The target is a glyoxalase from Planctomycetia, and the chain shown may be only one domain of it. The binder is a minibinder of 94 residues.

Target sequence: MQRREMLLTPFGLLAATAIGEQTLAALVDGDKDKKEYLIKECGLTYDHLGIPTDQEMKWDTYLDNLKIHIQEYENDPFGIEWMKFESGCPLPEIIQKRPHVAFVVNDIEKAAKGFEMLVPISEPRPGMKTCFIVHKGIGIEFVVRAK

Starting design: MADLSPEELAEIRAALREVNPGLEDQPDEVIEQAVDDILRRGGEPISSQDEPEFQELLAVIHEANGGGDEPTQNQRMAVSMVFYAVRQWLRRRQ

Folding the sequences together gives this model.
């Protein structure tokens, strides 16, 4: 295998029919076709926006292993999850310093396929599995909730 | 096995520090494994804990931390962050 990434992507015309080296979602260049895959195959549905803050607020939850104070998005009139990160949080700086957008999906591994994983699947709350990918410098969170 | 110069290792440690300051101290063997895994992927992202490259780097990180019990979630997060840092480093070189 070559030591660096080769720009070997076929242009999407005939390669989709002749070459099995990429999935359909990967063969089609452009965010529009990836969006269609995420919606139709993965059930992508907006969940919340997470915003880091240094403001003092009434904190609903403390995740002690991650050192995060959270005001739950259900308690915010605009559906914002407010997060205050304590020193020593093990999460990437991107999650600690920038907003993230969260979506419910039907299958986290399927939704994450082809994206760069930033935080692997975990269960931060009972019945809630989540991961983060990185997309254009921000975290995208995929969520599955048990009934 | 990656053949990394001291200058390349220093660049990768700077990239690790940017991702999370606590990552800067990863052993050379972790960095070398991550570079090997990323190069073997030909630029494809590592998108699942079930992928062989994820498990290979996780094993190296787990052993570097004393081994034993199941890997922790912090160790799993470190795998993803190290891969991200290495990919950022490679992008800067191209």
């Amino acid at each position: 295998m070559q030591r660096r990434e080769m720009l070997l992507t076929p242009f999407g015309l005939l390669a989709a029919t002749a070459i099995g080296e990429q999935t359909l979602a990967a063969l089609v260049d452009g965010d529009k076709d990836k969006k269609e895959y995420l919606i139709k195959e993965c059930g992508l549905t907006y969940d919340h926006l997470g915003i880091p803050t240094d403001q003092e607020m009434k904190w609903d939850t403390y995740l002690d292993n991650l050192k995060i104070h959270i005001q739950e998005y259900e308690n915010d009139p605009f559906g914002i999850e407010w997060m205050k990160f304590e020193s020593g949080c093990p999460l990437p700086e991107i999650i600690q310093k920038r907003p993230h957008v969260a979506f419910v999906v039907n299958d986290i591994e399927k939704a994450a396929k082809g994206f760069e994983m930033l935080v692997p699947i975990s269960e931060p709350r009972p019945g809630m599995k989540t991961c983060f990918i990185v997309h254009k410098g921000i975290g995208i969170e995929f969520v599955v909730r048990a009934k | 096995m990656a053949d990394l110069s001291p200058e390349e290792l220093a660049e990768i440690r700077a990239a690790l520090r940017e991702v999370n300051p606590g990552l800067e101290d990863q052993p050379d063997e972790v960095i070398e494994q991550a570079v090997d895994d990323i190069l073997r992927r030909g630029g494809e992202p590592i998108s699942s804990q079930d992928e062989p490259e994820f498990q290979e780097l996780l094993a190296v990180i787990h052993e570097a931390n004393g081994g034993g019990d199941e890997p922790t979630q912090n160790q799993r997060m470190a795998v993803s962050m190290v891969f991200y840092a290495v990919r950022q480093w490679l992008r800067r070189r191209q």

The site on the target is made mostly of loops: Cys89 to Pro92, leading into a helix with Glu93 and Gln96, and Glu116 to Ser122, with Asn65 and the strand residue Val134 nearby. Much of it is nonpolar, with acidic spots at Glu93, Glu109 and Glu116. The structures and binding effects described here are plausible, but all are computed and none is measured.

What happens with aspartate in place of Pro45 and alanine in place of Ser80? In the starting design, the first running best, loop residue Pro45 rests against the target's Gly114, Phe115 and Glu116, while helix residue Ser80 touches Met117 and Leu118.

Result: The pair comes out far behind in the prediction, so the starting design stays the running best. The model no longer places the binder with confidence. Aspartate may suffer from bringing negative charge near Glu116, but the two mutations cannot be separated.

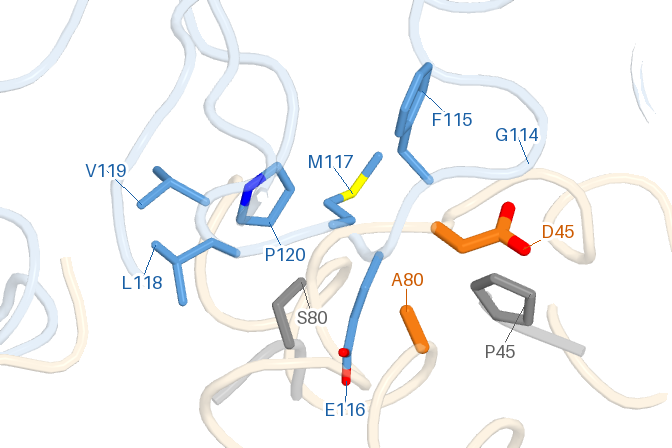
Aspartate in place of Pro45 and alanine in place of Ser80, with old side chains gray, new ones orange and target residues Gly114 to Pro120 blue, laid onto the earlier design's pose. Throughout, dashed lines are the polar contacts of just the one model drawn; a bond that most other predictions lack is treated as absent in the text.

Can residues away from the interface be changed freely? This trial puts tyrosine in place of Leu39, in a helix, and histidine in place of Gly42, in a loop. Neither original residue has a steady contact with the target.

Result: Computed binding goes down sharply, and the running best is unchanged. The binder has no reliable predicted placement. With no contacts to lose, the cause may lie in the binder's own fold, where a larger polar side chain can disturb the packing.

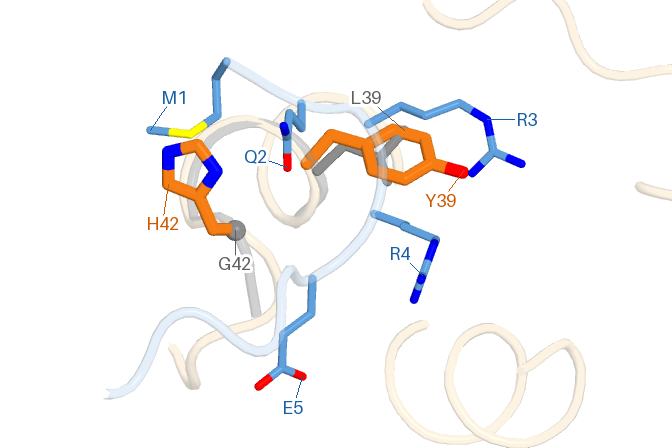
Tyrosine in place of Leu39 and histidine in place of Gly42, with target residues Met1 to Glu5, laid onto the earlier design's pose.

How does the site take threonine in place of Ser47 together with glutamate in place of Phe54? Ser47, in a loop, touches Lys113 and its side chain hydrogen-bonds to the backbone of Gly114 and Phe115. Phe54, in a helix, covers Met117 and Pro120.

Result: The pair is predicted to weaken binding, and the running best stands. Thr47 still touches Gly114 and Phe115, but Glu54 has no steady contact. A charged side chain is probably a poor substitute for an aromatic one beside methionine and proline, though the trial does not isolate it.

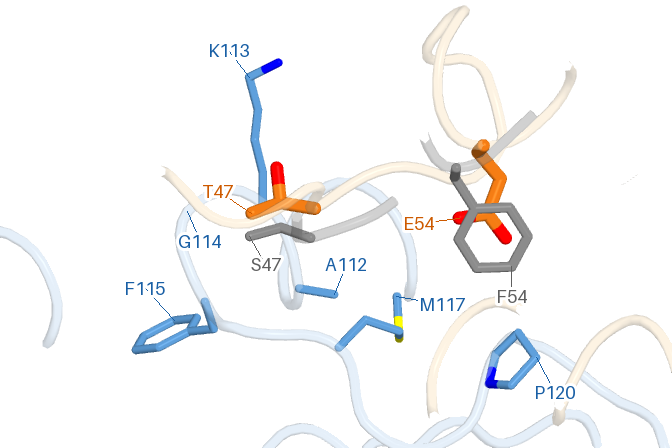
Threonine in place of Ser47 and glutamate in place of Phe54, near target residues Ala112 to Phe115, Met117 and Pro120.

What if asparagine replaces Leu39 and glutamate replaces Met77? Leu39 has no steady target contact. Met77, on the last helix, sits against Pro90, Val119 and Pro120.

Result: This trial comes out behind in the prediction and is not kept. Glu77 still meets Val119 and Pro120 but loses Pro90. Ser48 gains a hydrogen bond to Glu109, while Asn20 loses one to the backbone of Leu91. A charge in a nonpolar patch is a likely cost, with Asn39 a possible contributor.

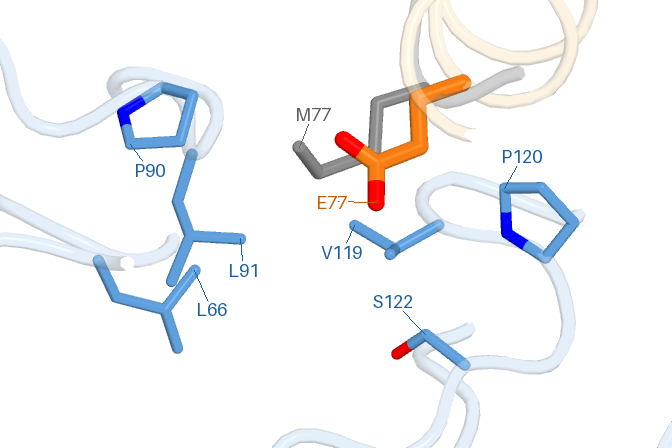
Glutamate in place of Met77, near target residues Leu66, Pro90, Leu91, Val119, Pro120 and Ser122.

Does threonine in place of Ser47 fare differently when paired with glutamate in place of Asp28? Asp28 lies in a helix without a steady target contact; Ser47 has the contacts described above.

Result: The pair is predicted to be advantageous, and both mutations are carried forward in a new running best. Thr47 keeps Gly114 and Phe115 but gives up Lys113 and the side-chain hydrogen bonds. Ser80 gains a hydrogen bond to the backbone of Leu118, while Pro45, Phe54 and Tyr84 each lose a contact. These mixed changes do not clearly explain the gain.

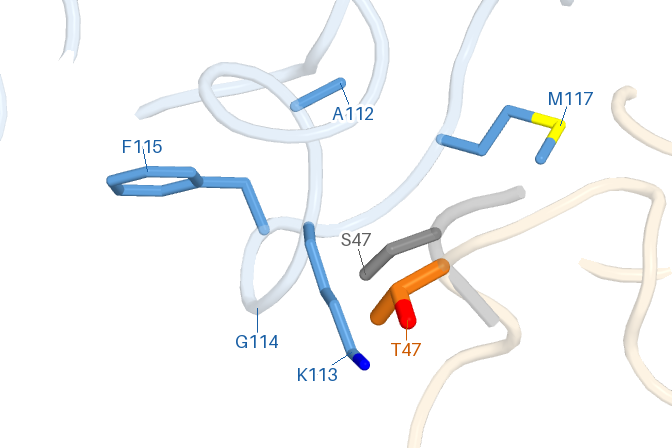
Threonine in place of Ser47, near target residues Ala112 to Phe115 and Met117.

Can the first helix accept proline in place of Val19, with glutamate in place of Ser48? Val19 forms a backbone-to-backbone hydrogen bond with Glu93. Ser48, in a loop, only grazes Met117.

Result: The change is predicted to be strongly damaging, and the running best remains. No dependable placement is predicted. Proline generally fits poorly within a helix, which may be the trouble, although Glu48 changed at the same time.

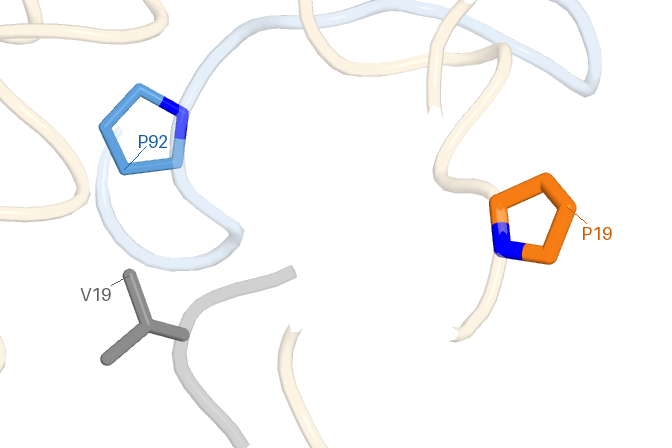
Proline in place of Val19, near target residue Pro92, laid onto the earlier design's pose.

What follows from lysine in place of Glu18 and aspartate in place of Tyr84? Glu18 makes slight contact with the target's Glu93. Tyr84 lies against Ile94, Glu116 and Val134.

Result: Computed binding falls a long way, so neither mutation is kept. The model is unsure where the binder sits. Losing the large aromatic ring of Tyr84 is a plausible reason; Lys18, which brings a charge opposite to that of Glu93, does not rescue the pair.

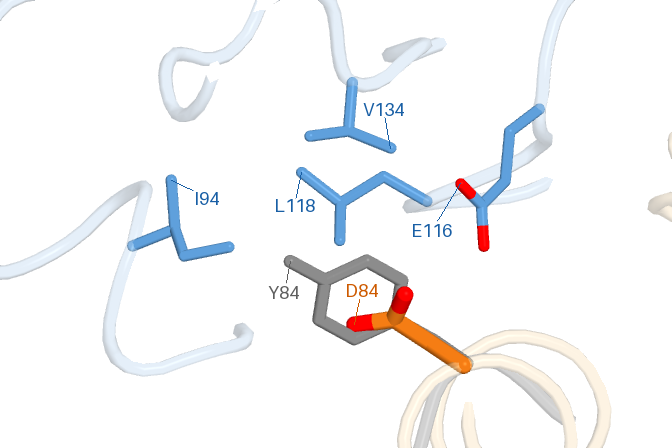
Aspartate in place of Tyr84, near target residues Ile94, Glu116, Leu118 and Val134, laid onto the earlier design's pose.

Would larger aromatic residues fill the site better? Phenylalanine goes in place of Asn20, whose side chain hydrogen-bonds to the backbone of Cys89, Pro90 and Leu91. Tryptophan goes in place of Met81, which rests on Pro92.

Result: The double mutant is expected to hurt binding badly, and the running best holds. Its predicted placement is not trustworthy. Phenylalanine's side chain cannot make the hydrogen bonds of Asn20, and tryptophan may be too bulky at 81; either could be responsible.

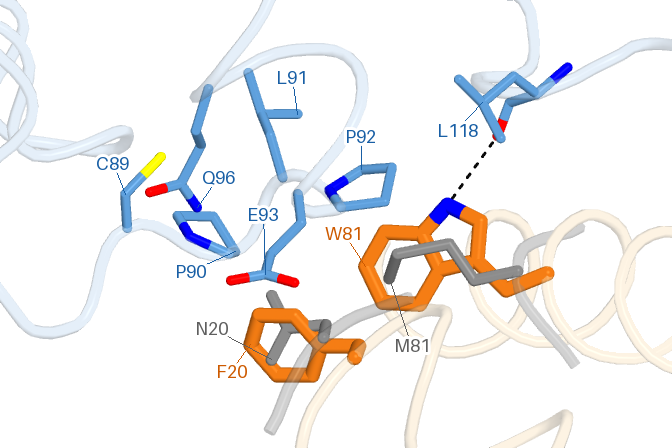
Phenylalanine in place of Asn20 and tryptophan in place of Met81, near target residues Cys89 to Glu93, Gln96 and Leu118.

Is there an advantage in arginine in place of Gln49, with glutamate in place of Asp50? Gln49 touches Pro120, and its side chain hydrogen-bonds to the backbone of Ile121. Asp50 lies close to Glu109, which has the same charge.

Result: The pair is predicted to weaken binding and is set aside. Arg49 forms a salt bridge with Glu109 and touches Pro120 and Ile121, and Gln73 gains a hydrogen bond to the backbone of Pro120. Glu50 keeps the like-charge clash. The contacts look favorable overall, so they do not explain the drop.

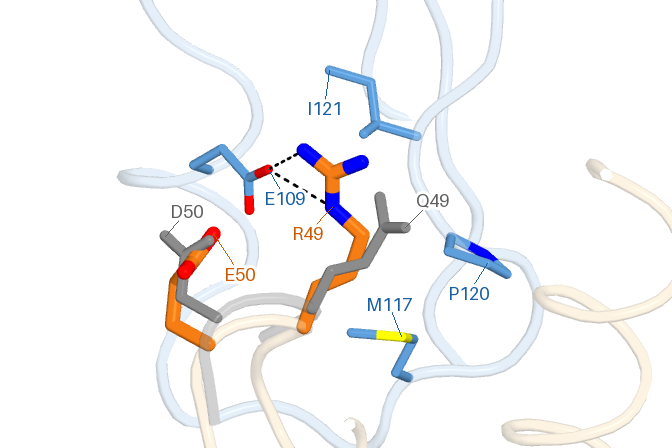
Arginine in place of Gln49 and glutamate in place of Asp50, near target residues Glu109, Met117, Pro120 and Ile121.

What does the loop do with asparagine in place of Pro45 and tryptophan in place of Ser48? Pro45 now touches Glu116, and Ser48 again has only a faint contact with Met117.

Result: Despite new contacts, this trial finishes far behind in the prediction, leaving the running best as it was. Asn45 keeps Glu116 and hydrogen-bonds to the backbone of Phe115; Trp48 reaches Glu109, Ala112 and Met117. Thr47, however, loses Gly114 and Phe115. The bulky tryptophan may push the loop out of place.

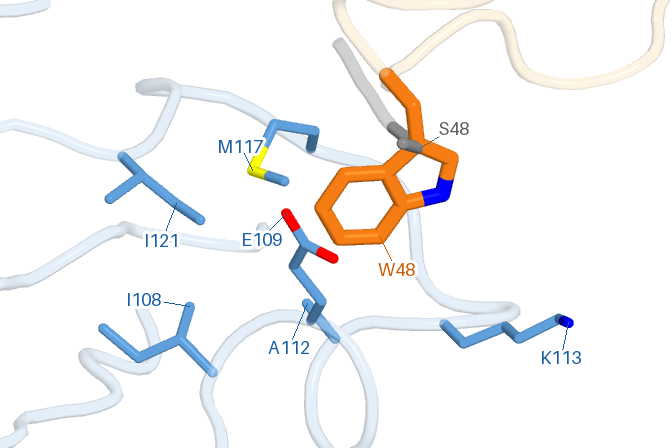
Tryptophan in place of Ser48, near target residues Ile108, Glu109, Ala112, Lys113, Met117 and Ile121.

What if isoleucine replaces Asp50 and alanine replaces Met81? The first removes a charge near Glu109; the second shortens the side chain that rests on Pro92.

Result: Computed binding goes down by a large margin, and both mutations are dropped. The binder shifts on the target, neither new residue has a steady contact, and Asn20 loses hydrogen bonds to the backbone of Cys89 and Leu91. Alanine is probably too short to replace methionine's contact, and removing the like charge does not compensate.

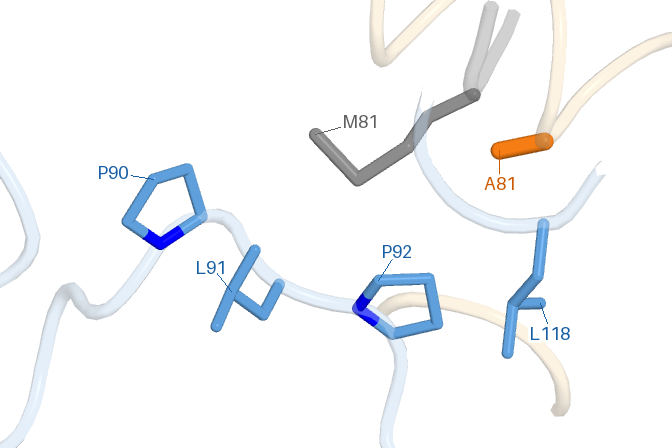
Alanine in place of Met81, near target residues Pro90, Leu91, Pro92 and Leu118.

Can opposite charge help, with lysine in place of Asp50 and glutamate in place of Thr47? Asp50 faces Glu109, and Thr47 sits against Gly114 and Phe115.

Result: The pair is predicted to be highly damaging, so the running best is kept. Lys50 does form a salt bridge with Glu109, and Glu47 hydrogen-bonds to the backbone of Gly114. But Glu47 loses Phe115, and Ser80 loses both Met117 and its hydrogen bond to Leu118. The new charge pairing apparently does not repay these losses.

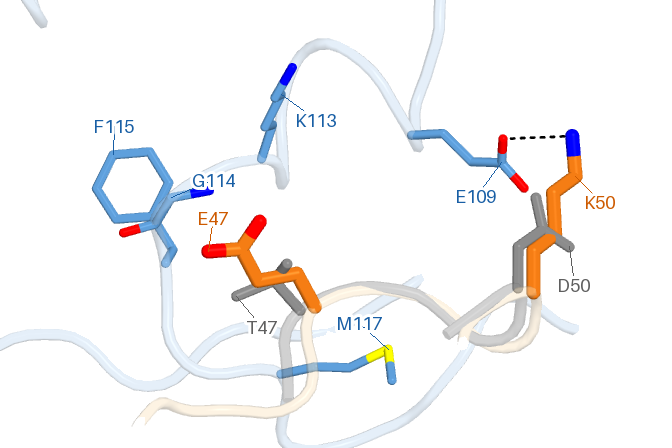
Glutamate in place of Thr47 and lysine in place of Asp50, near target residues Glu109, Lys113 to Phe115 and Met117.

How do tyrosine in place of Thr47 and lysine in place of Tyr84 do together? Thr47 touches Gly114 and Phe115, and Tyr84 touches Ile94, Glu116 and Val134.

Result: The prediction puts this trial far behind, with no change to the running best. The binder cannot be placed with confidence. Lysine could in principle attract Glu116, yet it lacks tyrosine's aromatic ring, a loss shared with the earlier aspartate; Tyr47 may also be too large.

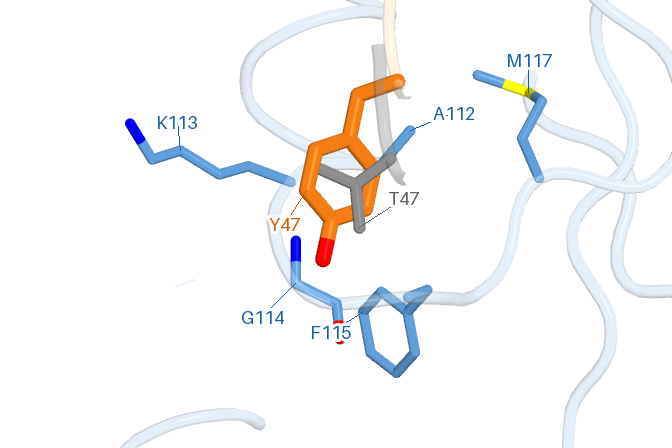
Tyrosine in place of Thr47, near target residues Ala112 to Phe115 and Met117.

And tyrosine in place of Thr47 with tryptophan in place of Met81? The old residues contact Gly114 and Phe115 in one case, and Pro92 in the other.

Result: Binding is again expected to suffer greatly, and the running best survives. The model offers no firm placement. Both new side chains are much larger than the old ones, so crowding is a reasonable guess, without showing which matters more.

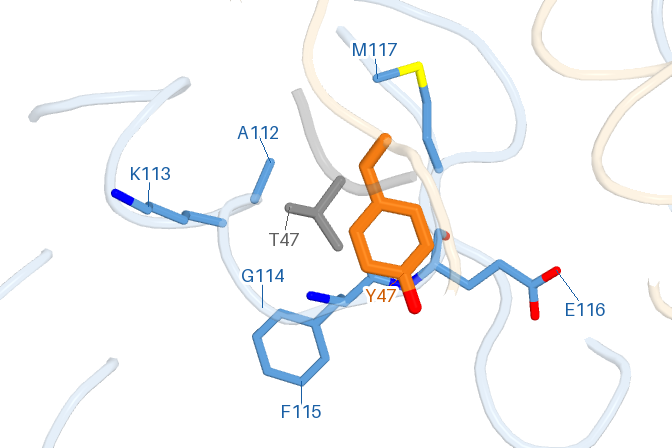
Tyrosine in place of Thr47, near target residues Ala112 to Met117, laid onto the earlier design's pose.

What changes with glutamine in place of Asn74 and lysine in place of Arg76? Both positions are on the last helix, where Asn74 lightly touches Pro90 and Arg76 lightly touches Pro120.

Result: The pair comes out ahead in the prediction, and both mutations join the running best. Gln74 hydrogen-bonds to the backbone of Asn65 and sits firmly against Pro90, while Lys76 has no steady contact. Val19 gains Pro92, and Thr47 gains Met117 and a backbone-to-backbone hydrogen bond with Ile121. Glutamine's extra length probably helps it reach Asn65.

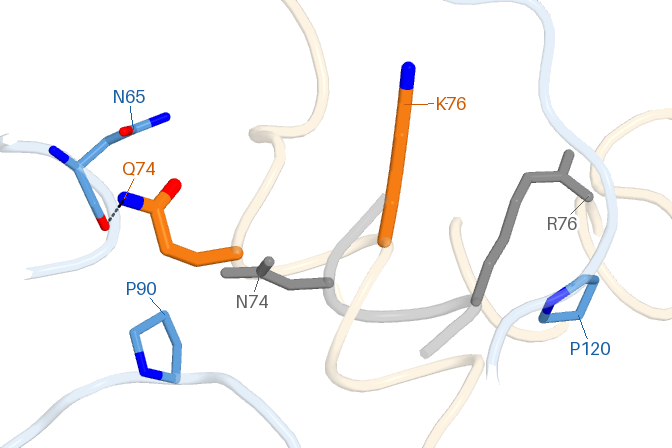
Glutamine in place of Asn74 and lysine in place of Arg76, near target residues Asn65, Pro90 and Pro120.

Does arginine in place of Gln49 do better here, with glutamate in place of Gln73? Gln49 now has a backbone-to-backbone hydrogen bond with Ile121 and touches Ser122. Gln73 lies loosely near Asn65.

Result: The pair is predicted to weaken binding greatly, and the running best is retained. Arg49 has only faint contacts with Pro120, Ile121 and Ser122. Glu73 touches Pro90, but Val19 loses Pro92 and its backbone hydrogen bond with Glu93. Arginine's size and charge may suit this spot poorly, though Glu73 could share the blame.

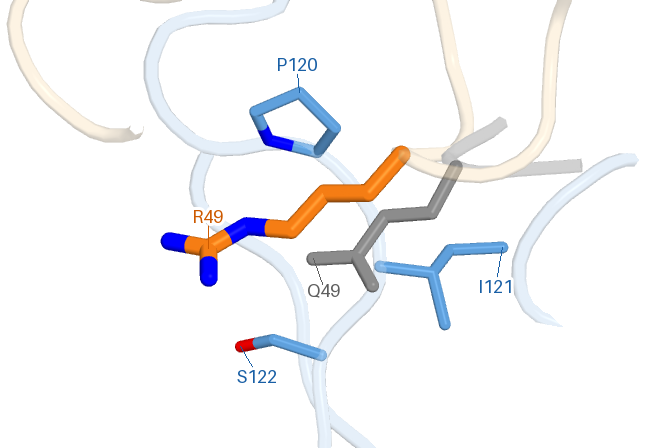
Arginine in place of Gln49, near target residues Pro120, Ile121 and Ser122.

Which design is best overall? It is the one with glutamate at 28, threonine at 47, glutamine at 74 and lysine at 76, predicted to bind far better than the starting design.

Best design: MADLSPEELAEIRAALREVNPGLEDQPEEVIEQAVDDILRRGGEPITSQDEPEFQELLAVIHEANGGGDEPTQQQKMAVSMVFYAVRQWLRRRQ

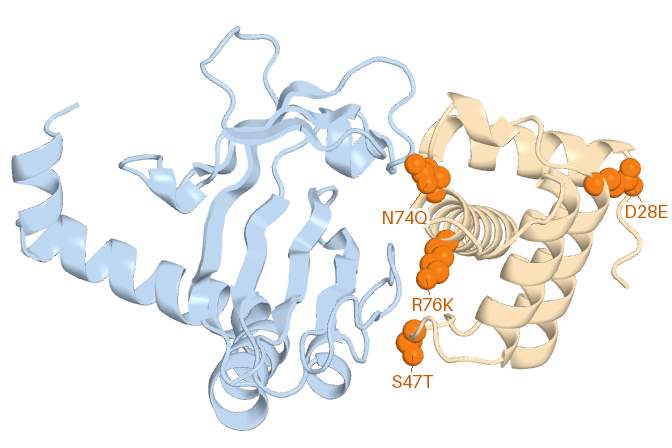
The whole complex, with the target pale blue, the binder pale orange and the side chains that differ from the start shown as orange spheres.

So what does this target want from a binder? The predictions favor a last helix with a nonpolar face: Met77 and Met81 against Leu91 and Pro92, and Tyr84 against Leu118 and Val134. Acid at 77, alanine or tryptophan at 81, and aspartate or lysine at 84 all appear in trials that fall behind, always with a second mutation. Phe54, against Pro120, also seems best left aromatic.

Polar side chains earn their place where they meet exposed backbone: Asn20 at Cys89 and Leu91, and Gln74 at Asn65. Near Glu116, Arg87 and Arg91 supply matching positive charge, though neither was tested by mutation. At 47, a small threonine appears in the best design, while glutamate and tyrosine do not pay off. Gln49 looks preferable to arginine, which falls behind twice.

The predictions advise against proline at 19, bulky tryptophan at 48, and relying on a new salt bridge with Glu109 to make up for lost contacts elsewhere. Because mutations came in pairs, each of these lessons is a lean, not a proof.